User: The target is the chromosome partition protein Smc from Oscillospiraceae.

Target sequence: MEMLAAKYSDDPEKLLPEAGALESARAYREKKVKPILAGIVKVLRSVYHAYLDLASKFDRLQSSYNREVSKNNTLSDRLGDVVSENRALRNVADDFERVSRAYGPERVAATVEAAKRQEQAEKEQKRVVRQRYDRVSR

Starting binder: SPDKKEKELAKAIKKLAKNAFKLIKLSKKLNKATNPKEKKKLMEEIAKTLKESMELIKKIEKLLKELDKQ

Model: Every structure and every verdict on binding here is computed, and none is measured.

User: How does Ala20Met, in the binder's first helix, fare against the starting design?

Model: It is strongly favored by the calculation and becomes the incumbent. Alanine only grazes the target's Ile40 and Leu44, whereas methionine packs against its Ala5, Tyr8, Ile40 and Val43. The long, flexible, nonpolar side chain probably fills space between two target segments that a methyl group leaves empty. The binder's Lys28 also gains a salt bridge to target Glu2.

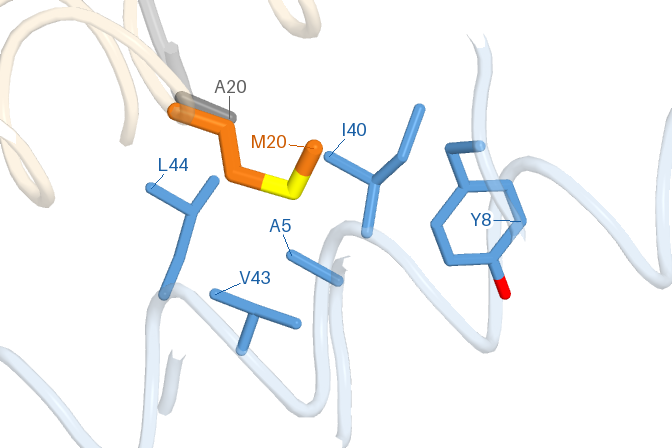
Ala20Met, with the old side chain in gray, the new one in orange, and target residues Ala5, Tyr8, Ile40, Val43 and Leu44 in blue. The close-ups each come from a single predicted structure, whose polar contacts are dashed; the text counts only contacts that most of the models share.

User: What about Glu6Arg and Phe21Leu in the first helix, with Leu67Arg in the second?

Model: The calculation strongly disfavors this candidate and finds no reliable way to dock it. In the incumbent, binder Glu6 forms a salt bridge with target Arg29, and binder Leu67 rests against the same arginine. Putting positive charges at both positions plausibly causes repulsion. Leucine also removes the ring that Phe21 lays on the target's Tyr8, Ser9 and Asp10, so the blame cannot be divided.

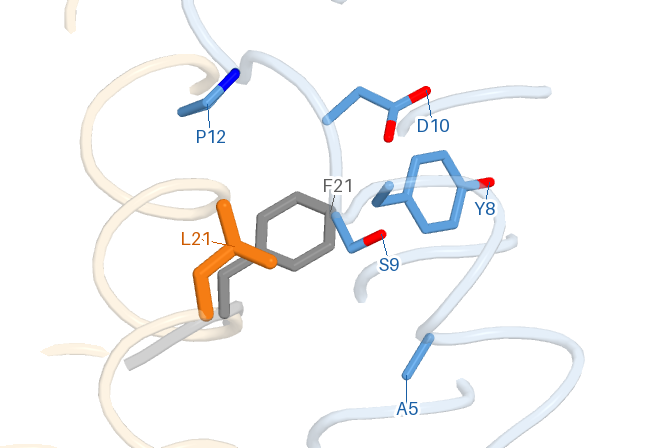
Phe21Leu beside the target's Ala5, Tyr8, Ser9, Asp10 and Pro12.

User: And Glu6Phe, Leu16Val and Leu50Ile?

Model: This set is heavily disfavored, with no dependable model of the complex. Phenylalanine cannot keep the salt bridge to target Arg29. In the incumbent, first-helix Leu16 packs on the target's Ile40 and Leu44, and second-helix Leu50 on its Tyr48 and Tyr51. Valine and isoleucine branch close to the backbone, which may suit both these surfaces and the helices less well.

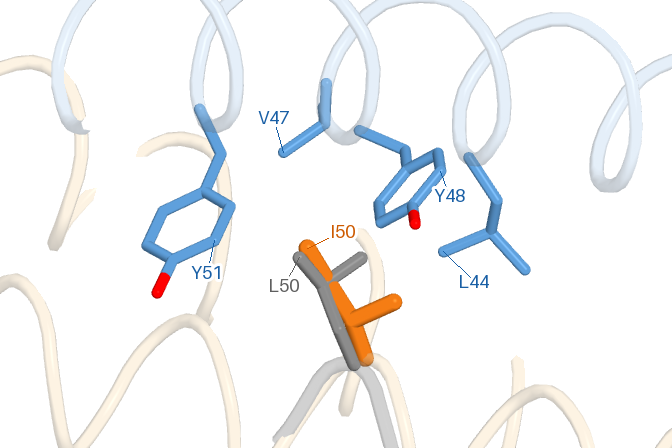
Leu50Ile with the target's Leu44, Val47, Tyr48 and Tyr51.

User: How do Met20Glu, Leu30Val and Lys40Gln compare?

Model: They are disfavored by a wide margin. Glutamate at binder position 20 touches the target's Leu4 and Ile40 but gives up Ala5, Tyr8 and Val43, and a charge in such nonpolar surroundings is a likely cost. Val30, late in the first helix, only brushes target Leu54, where leucine packs. Second-helix Gln40 gains contact with target Phe58, without rescuing the candidate.

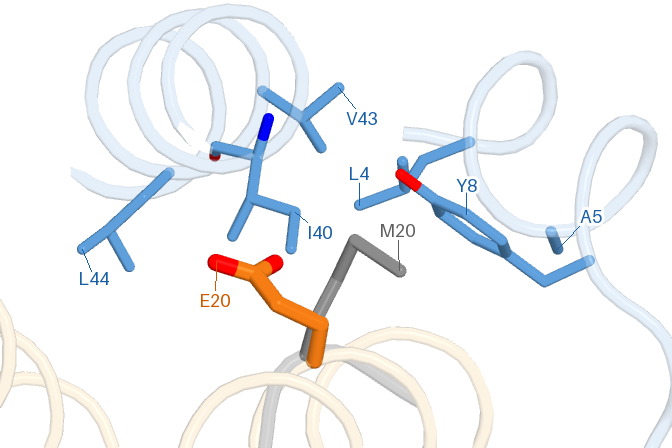
Met20Glu among the target's Leu4, Ala5, Tyr8, Ile40, Val43 and Leu44.

User: What happens with Leu30Tyr, Pro36Leu and Ala47Tyr?

Model: The calculation has no real preference, so the incumbent stays. Leu36, at the start of the binder's second helix, packs on the target's Phe58, Leu61 and Tyr65, where proline only skims Phe58. The new tyrosines keep their predecessors' partners, target Leu54 for position 30 and target Tyr51 for position 47. Added bulk along this stretch brings no net predicted gain.

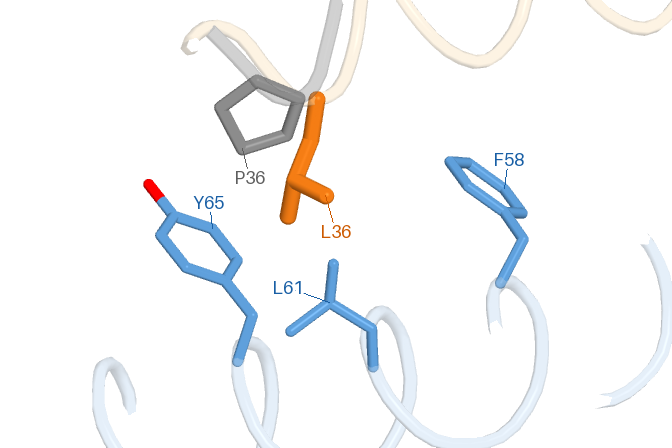
Pro36Leu next to the target's Phe58, Leu61 and Tyr65.

User: What does Met54Gln do on its own, in the second helix?

Model: It is neither favored nor disfavored, and is not kept. Methionine packs on target Tyr48, while the more polar glutamine hardly reaches it. The binder's Ser53 also loses contact with target Leu44. Unlike the methionine at position 20, this one appears dispensable.

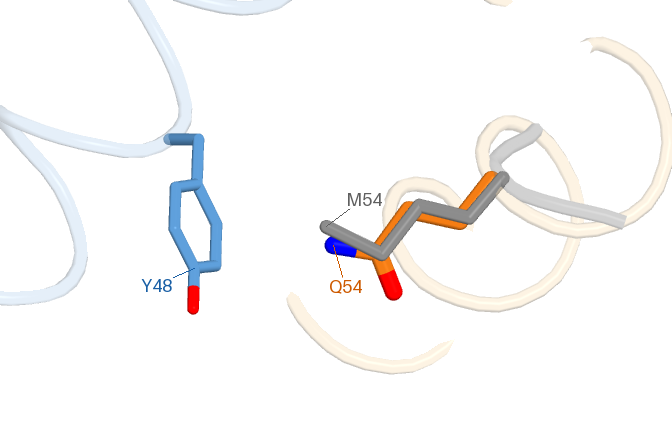
Met54Gln and the target's Tyr48.

User: What of Ala10His and Leu23Gly in the first helix, plus Leu64Tyr in the second?

Model: The calculation favors this candidate, making it the new incumbent. His10 packs on the target's Leu16 and Tyr28, where alanine just grazes Leu16. Leucine at 64 rests on target Lys34; tyrosine instead packs on the target's Arg29 and Leu37 and hydrogen-bonds to the backbone of Arg29 and Lys34. Gly23 gives up most contact with target Val47. The two rings plausibly supply the gain, though neither is tested alone.

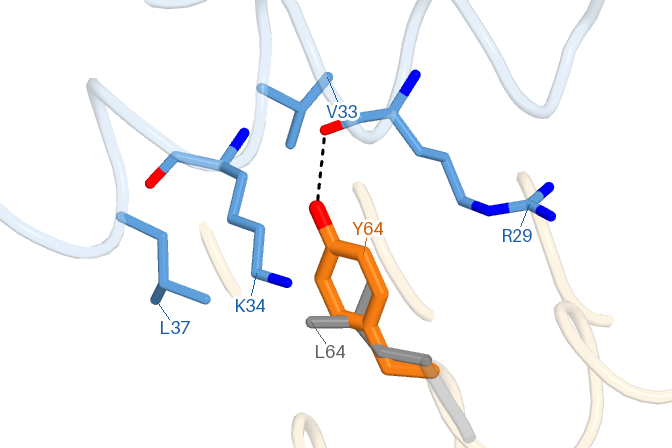
Leu64Tyr with the target's Arg29, Val33, Lys34 and Leu37.

User: How about Leu16Ala, Lys28Glu and Asp68Ser?

Model: Together they are disfavored, and each gives something up. Binder Ala16 is too short to pack properly on the target's Ile40 and Leu44. Reversing the charge at first-helix position 28 turns a salt bridge with target Glu2 into a meeting of like charges. Ser68, near the binder's end, escapes an unfavorable neighbor in target Glu30 but loses the salt bridge to Arg29.

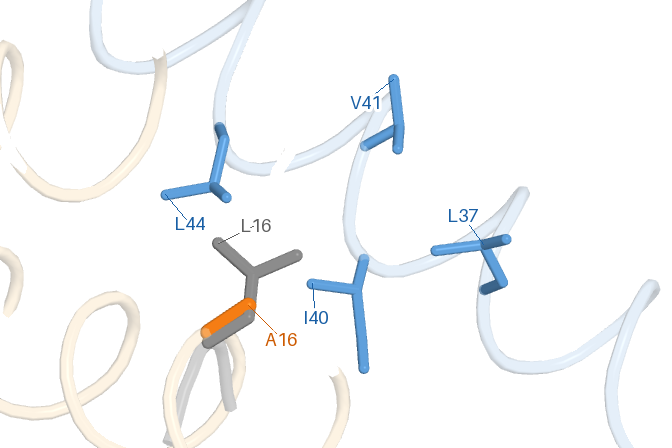
Leu16Ala facing the target's Leu37, Ile40, Val41 and Leu44.

User: And His10Phe, Ala12Ser and Tyr64Leu?

Model: The calculation rates this about level with the incumbent, which remains. Binder Phe10 covers the target's Leu16 and Tyr28 as histidine does, suggesting that either ring serves. Position 12 has no consistent target contact before or after. Leu64 loses tyrosine's backbone hydrogen bonds and returns to target Lys34, with which binder Asp68 regains a salt bridge. Tyr64 is therefore not indispensable, at least alongside these replacements.

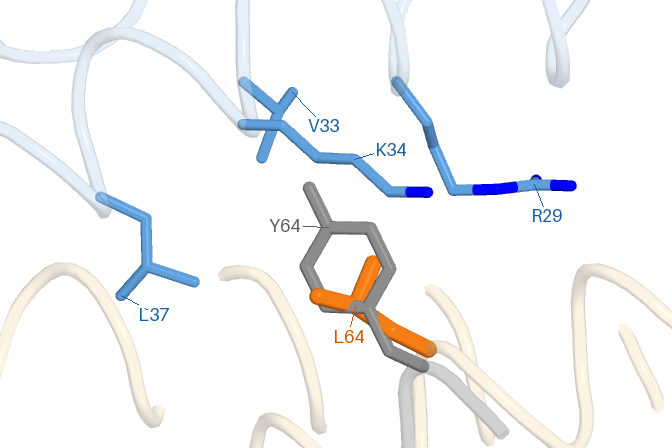
Tyr64Leu near the target's Arg29, Val33, Lys34 and Leu37.

User: What comes of Glu6Lys, Leu9Arg and Asn19Asp, all in the first helix?

Model: They are sharply disfavored, and the binder has no trustworthy predicted placement. The incumbent's Glu6 and Leu9 both lie against target Arg29, so the candidate would trade a salt bridge and nonpolar packing for positive charges beside an arginine. That seems a likelier cause than the change to Asn19, which only skims target Leu44.

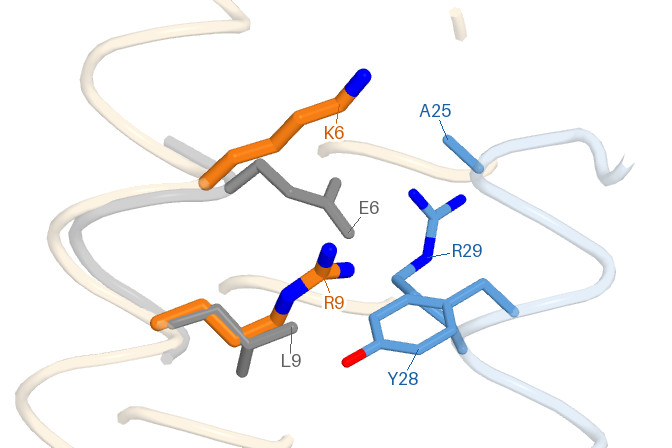
Glu6Lys and Leu9Arg, laid onto the earlier design's pose, with the target's Ala25, Tyr28 and Arg29.

User: How do Ile24Val, Leu30Ala and Leu42Ile fare?

Model: This candidate is favored by the calculation and takes over as incumbent. First-helix Val24 keeps isoleucine's contact with target Met1 and exchanges Val43 for Glu2. Ala30 largely withdraws from target Leu54, and second-helix position 42 has no regular target partner either way. Elsewhere, binder Phe21 gains target Ala5, binder Asn35 gains target Tyr65, and binder Lys14 pairs with target Glu13. Smaller side chains may let the helices settle differently, but the contacts offer no clear explanation.

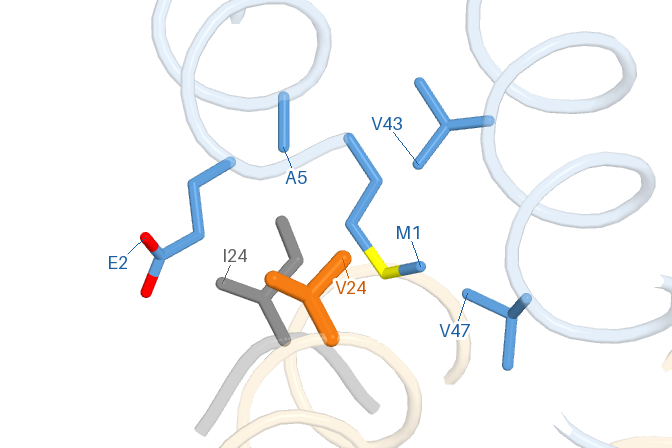
Ile24Val with the target's Met1, Glu2, Ala5, Val43 and Val47.

User: What about Phe21Leu, Leu50Phe and Tyr64His?

Model: The calculation disfavors them. Binder Leu21 touches target Pro12 instead of spreading across Ala5, Tyr8, Ser9 and Asp10 as phenylalanine does. Binder Phe50, though larger than leucine, keeps target Tyr48 but loses Val47 and Tyr51. His64 moves to target Lys34, giving up tyrosine's backbone hydrogen bond and its packing on Arg29 and Leu37. Any of these losses could contribute.

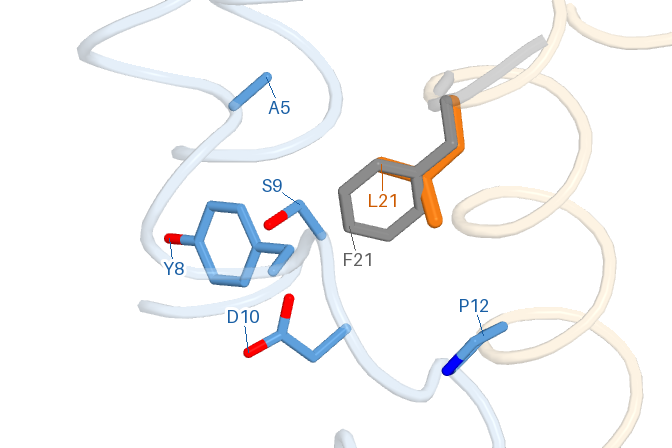
Phe21Leu alongside the target's Ala5, Tyr8, Ser9, Asp10 and Pro12.

User: What does Met20Ala do by itself?

Model: The reversion is disfavored. Alanine still contacts the target's Val43 and Leu44, but not its Ala5, Tyr8 or Ile40. The binder's Val24 and Ser27 also lose touch with target Glu2 and Met1, respectively. This lone replacement suggests that methionine helps hold the target's opening helix against the binder.

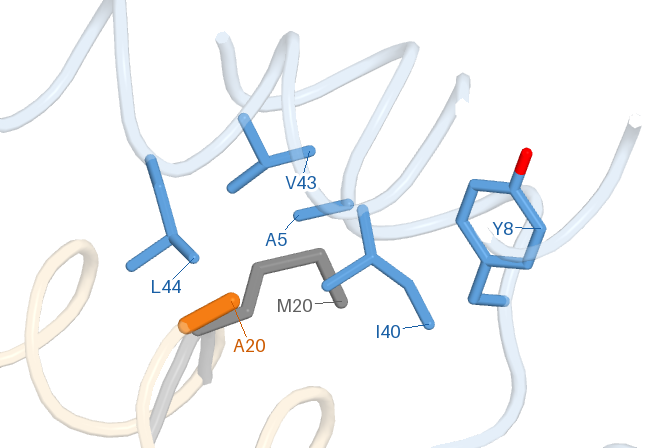
Met20Ala amid the target's Ala5, Tyr8, Ile40, Val43 and Leu44.

User: And Met20Ala combined with Pro36Ile and Tyr64Leu?

Model: This too is disfavored against the incumbent. Binder Ala20 sheds the same contacts as before. Ile36 keeps target Phe58 and adds Leu61, but loses Gln62 and Tyr65, on which proline now packs. Leu64 again trades target Arg29 and Leu37 for Lys34. Since Met20Ala is disfavored alone, it may account for the result without help from the others.

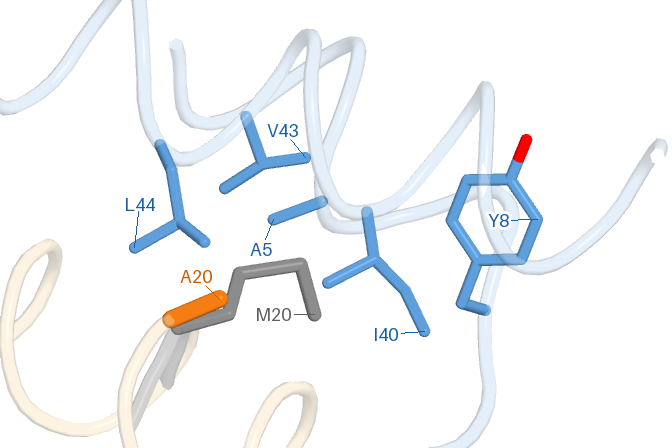
Met20Ala in this candidate, with the target's Ala5, Tyr8, Ile40, Val43 and Leu44.

User: How do Ala17Lys, Lys39Asp and Tyr64Phe turn out?

Model: The calculation strongly disfavors the combination. First-helix Ala17 fits against the target's Leu15 and Ile40; lysine keeps Leu15 and hydrogen-bonds to the backbone of target Ser9, but loses Ile40. Second-helix Asp39 lacks the long hydrocarbon stem that lysine lays on the target's Phe58 and Leu61, and makes no lasting contact. Phe64 still packs on target Arg29 and Leu37 but loses the hydrogen bond. As an earlier candidate tolerates losing that bond, positions 17 and 39 are the stronger suspects.

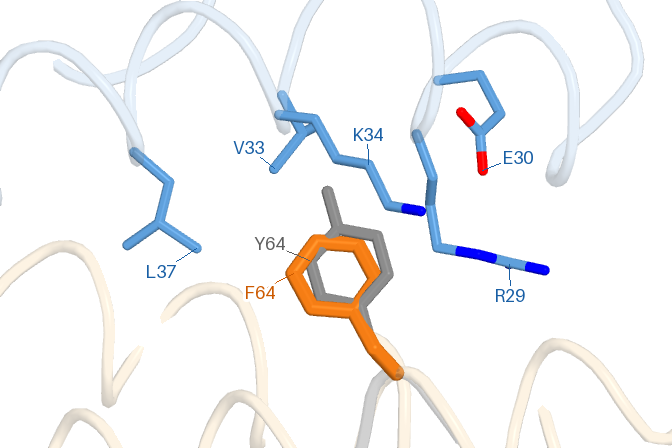
Tyr64Phe with the target's Arg29, Glu30, Val33, Lys34 and Leu37.

User: What is the verdict on Met20Ile?

Model: It is disfavored by the calculation. Isoleucine retains the target's Ile40, Val43 and Leu44 but misses Ala5 and Tyr8, and the binder's Leu16 and Ala17 lose packing too. Being nonpolar is apparently not enough here; methionine's unbranched reach seems to matter.

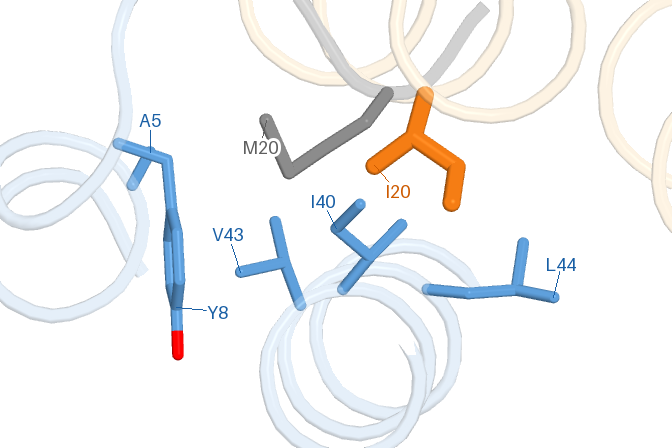
Met20Ile surrounded by the target's Ala5, Tyr8, Ile40, Val43 and Leu44.

User: And Asn19Ser?

Model: The calculation is essentially indifferent, so the incumbent stands. Either small polar residue at this binder position only brushes target Leu44, which suggests that it contributes little to the interface.

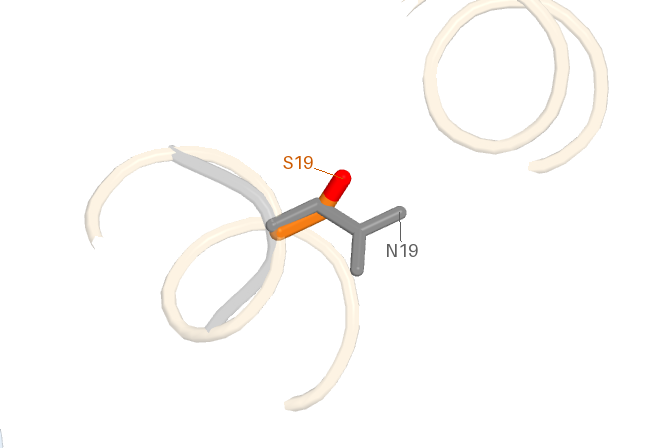
Asn19Ser, with no target residue near enough to be drawn.

User: Which design is best overall, and what does this target want from a binder?

Model: The best carries Ala10His, Ala20Met, Leu23Gly, Ile24Val, Leu30Ala, Leu42Ile and Leu64Tyr. It is strongly favored over the starting design, and its interface is predicted with confidence.

Final binder: SPDKKEKELHKAIKKLAKNMFKGVKLSKKANKATNPKEKKKIMEEIAKTLKESMELIKKIEKLYKELDKQ

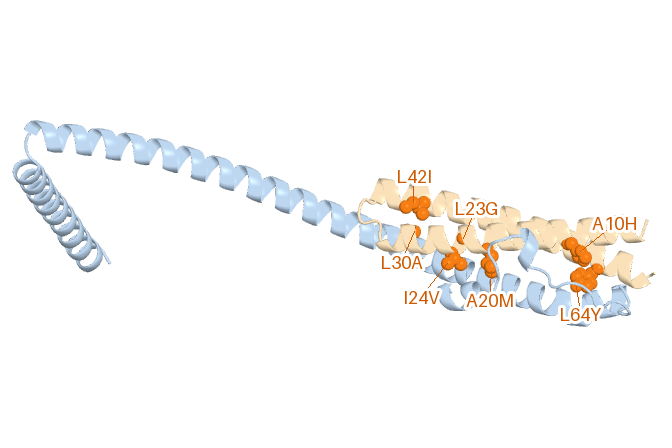
The whole final complex, with the target in pale blue, the binder in pale orange, and side chains that differ from the start as orange spheres.

Most clearly, the predictions favor methionine at binder position 20, spanning from the target's Ala5 and Tyr8 to its Ile40, Val43 and Leu44. Alanine and isoleucine each do worse there.

The remaining preferences come from combined replacements and are less certain. The predictions favor keeping the binder's nonpolar face: Leu16 on target Ile40 and Leu44, a small Ala17 on Leu15 and Ile40, Phe21 across Tyr8 and its neighbors, and Leu50 among Val47, Tyr48 and Tyr51. A ring at binder position 10 suits target Leu16 and Tyr28. Binder Tyr64 fits against target Arg29 and Leu37, although leucine can be tolerated. For charge, they favor acidic binder residues at 6 and 68 beside target Arg29, Lys28 opposite target Glu2, and Lys39 with its stem along target Phe58 and Leu61.

Binder positions 19 and 54 tolerate the polar replacements tried, and extra bulk at 30, 36 and 47 earns nothing overall. The predictions argue against positive charges around target Arg29, an acid facing target Glu2, and charged residues at binder positions 17 and 20, on the nonpolar face.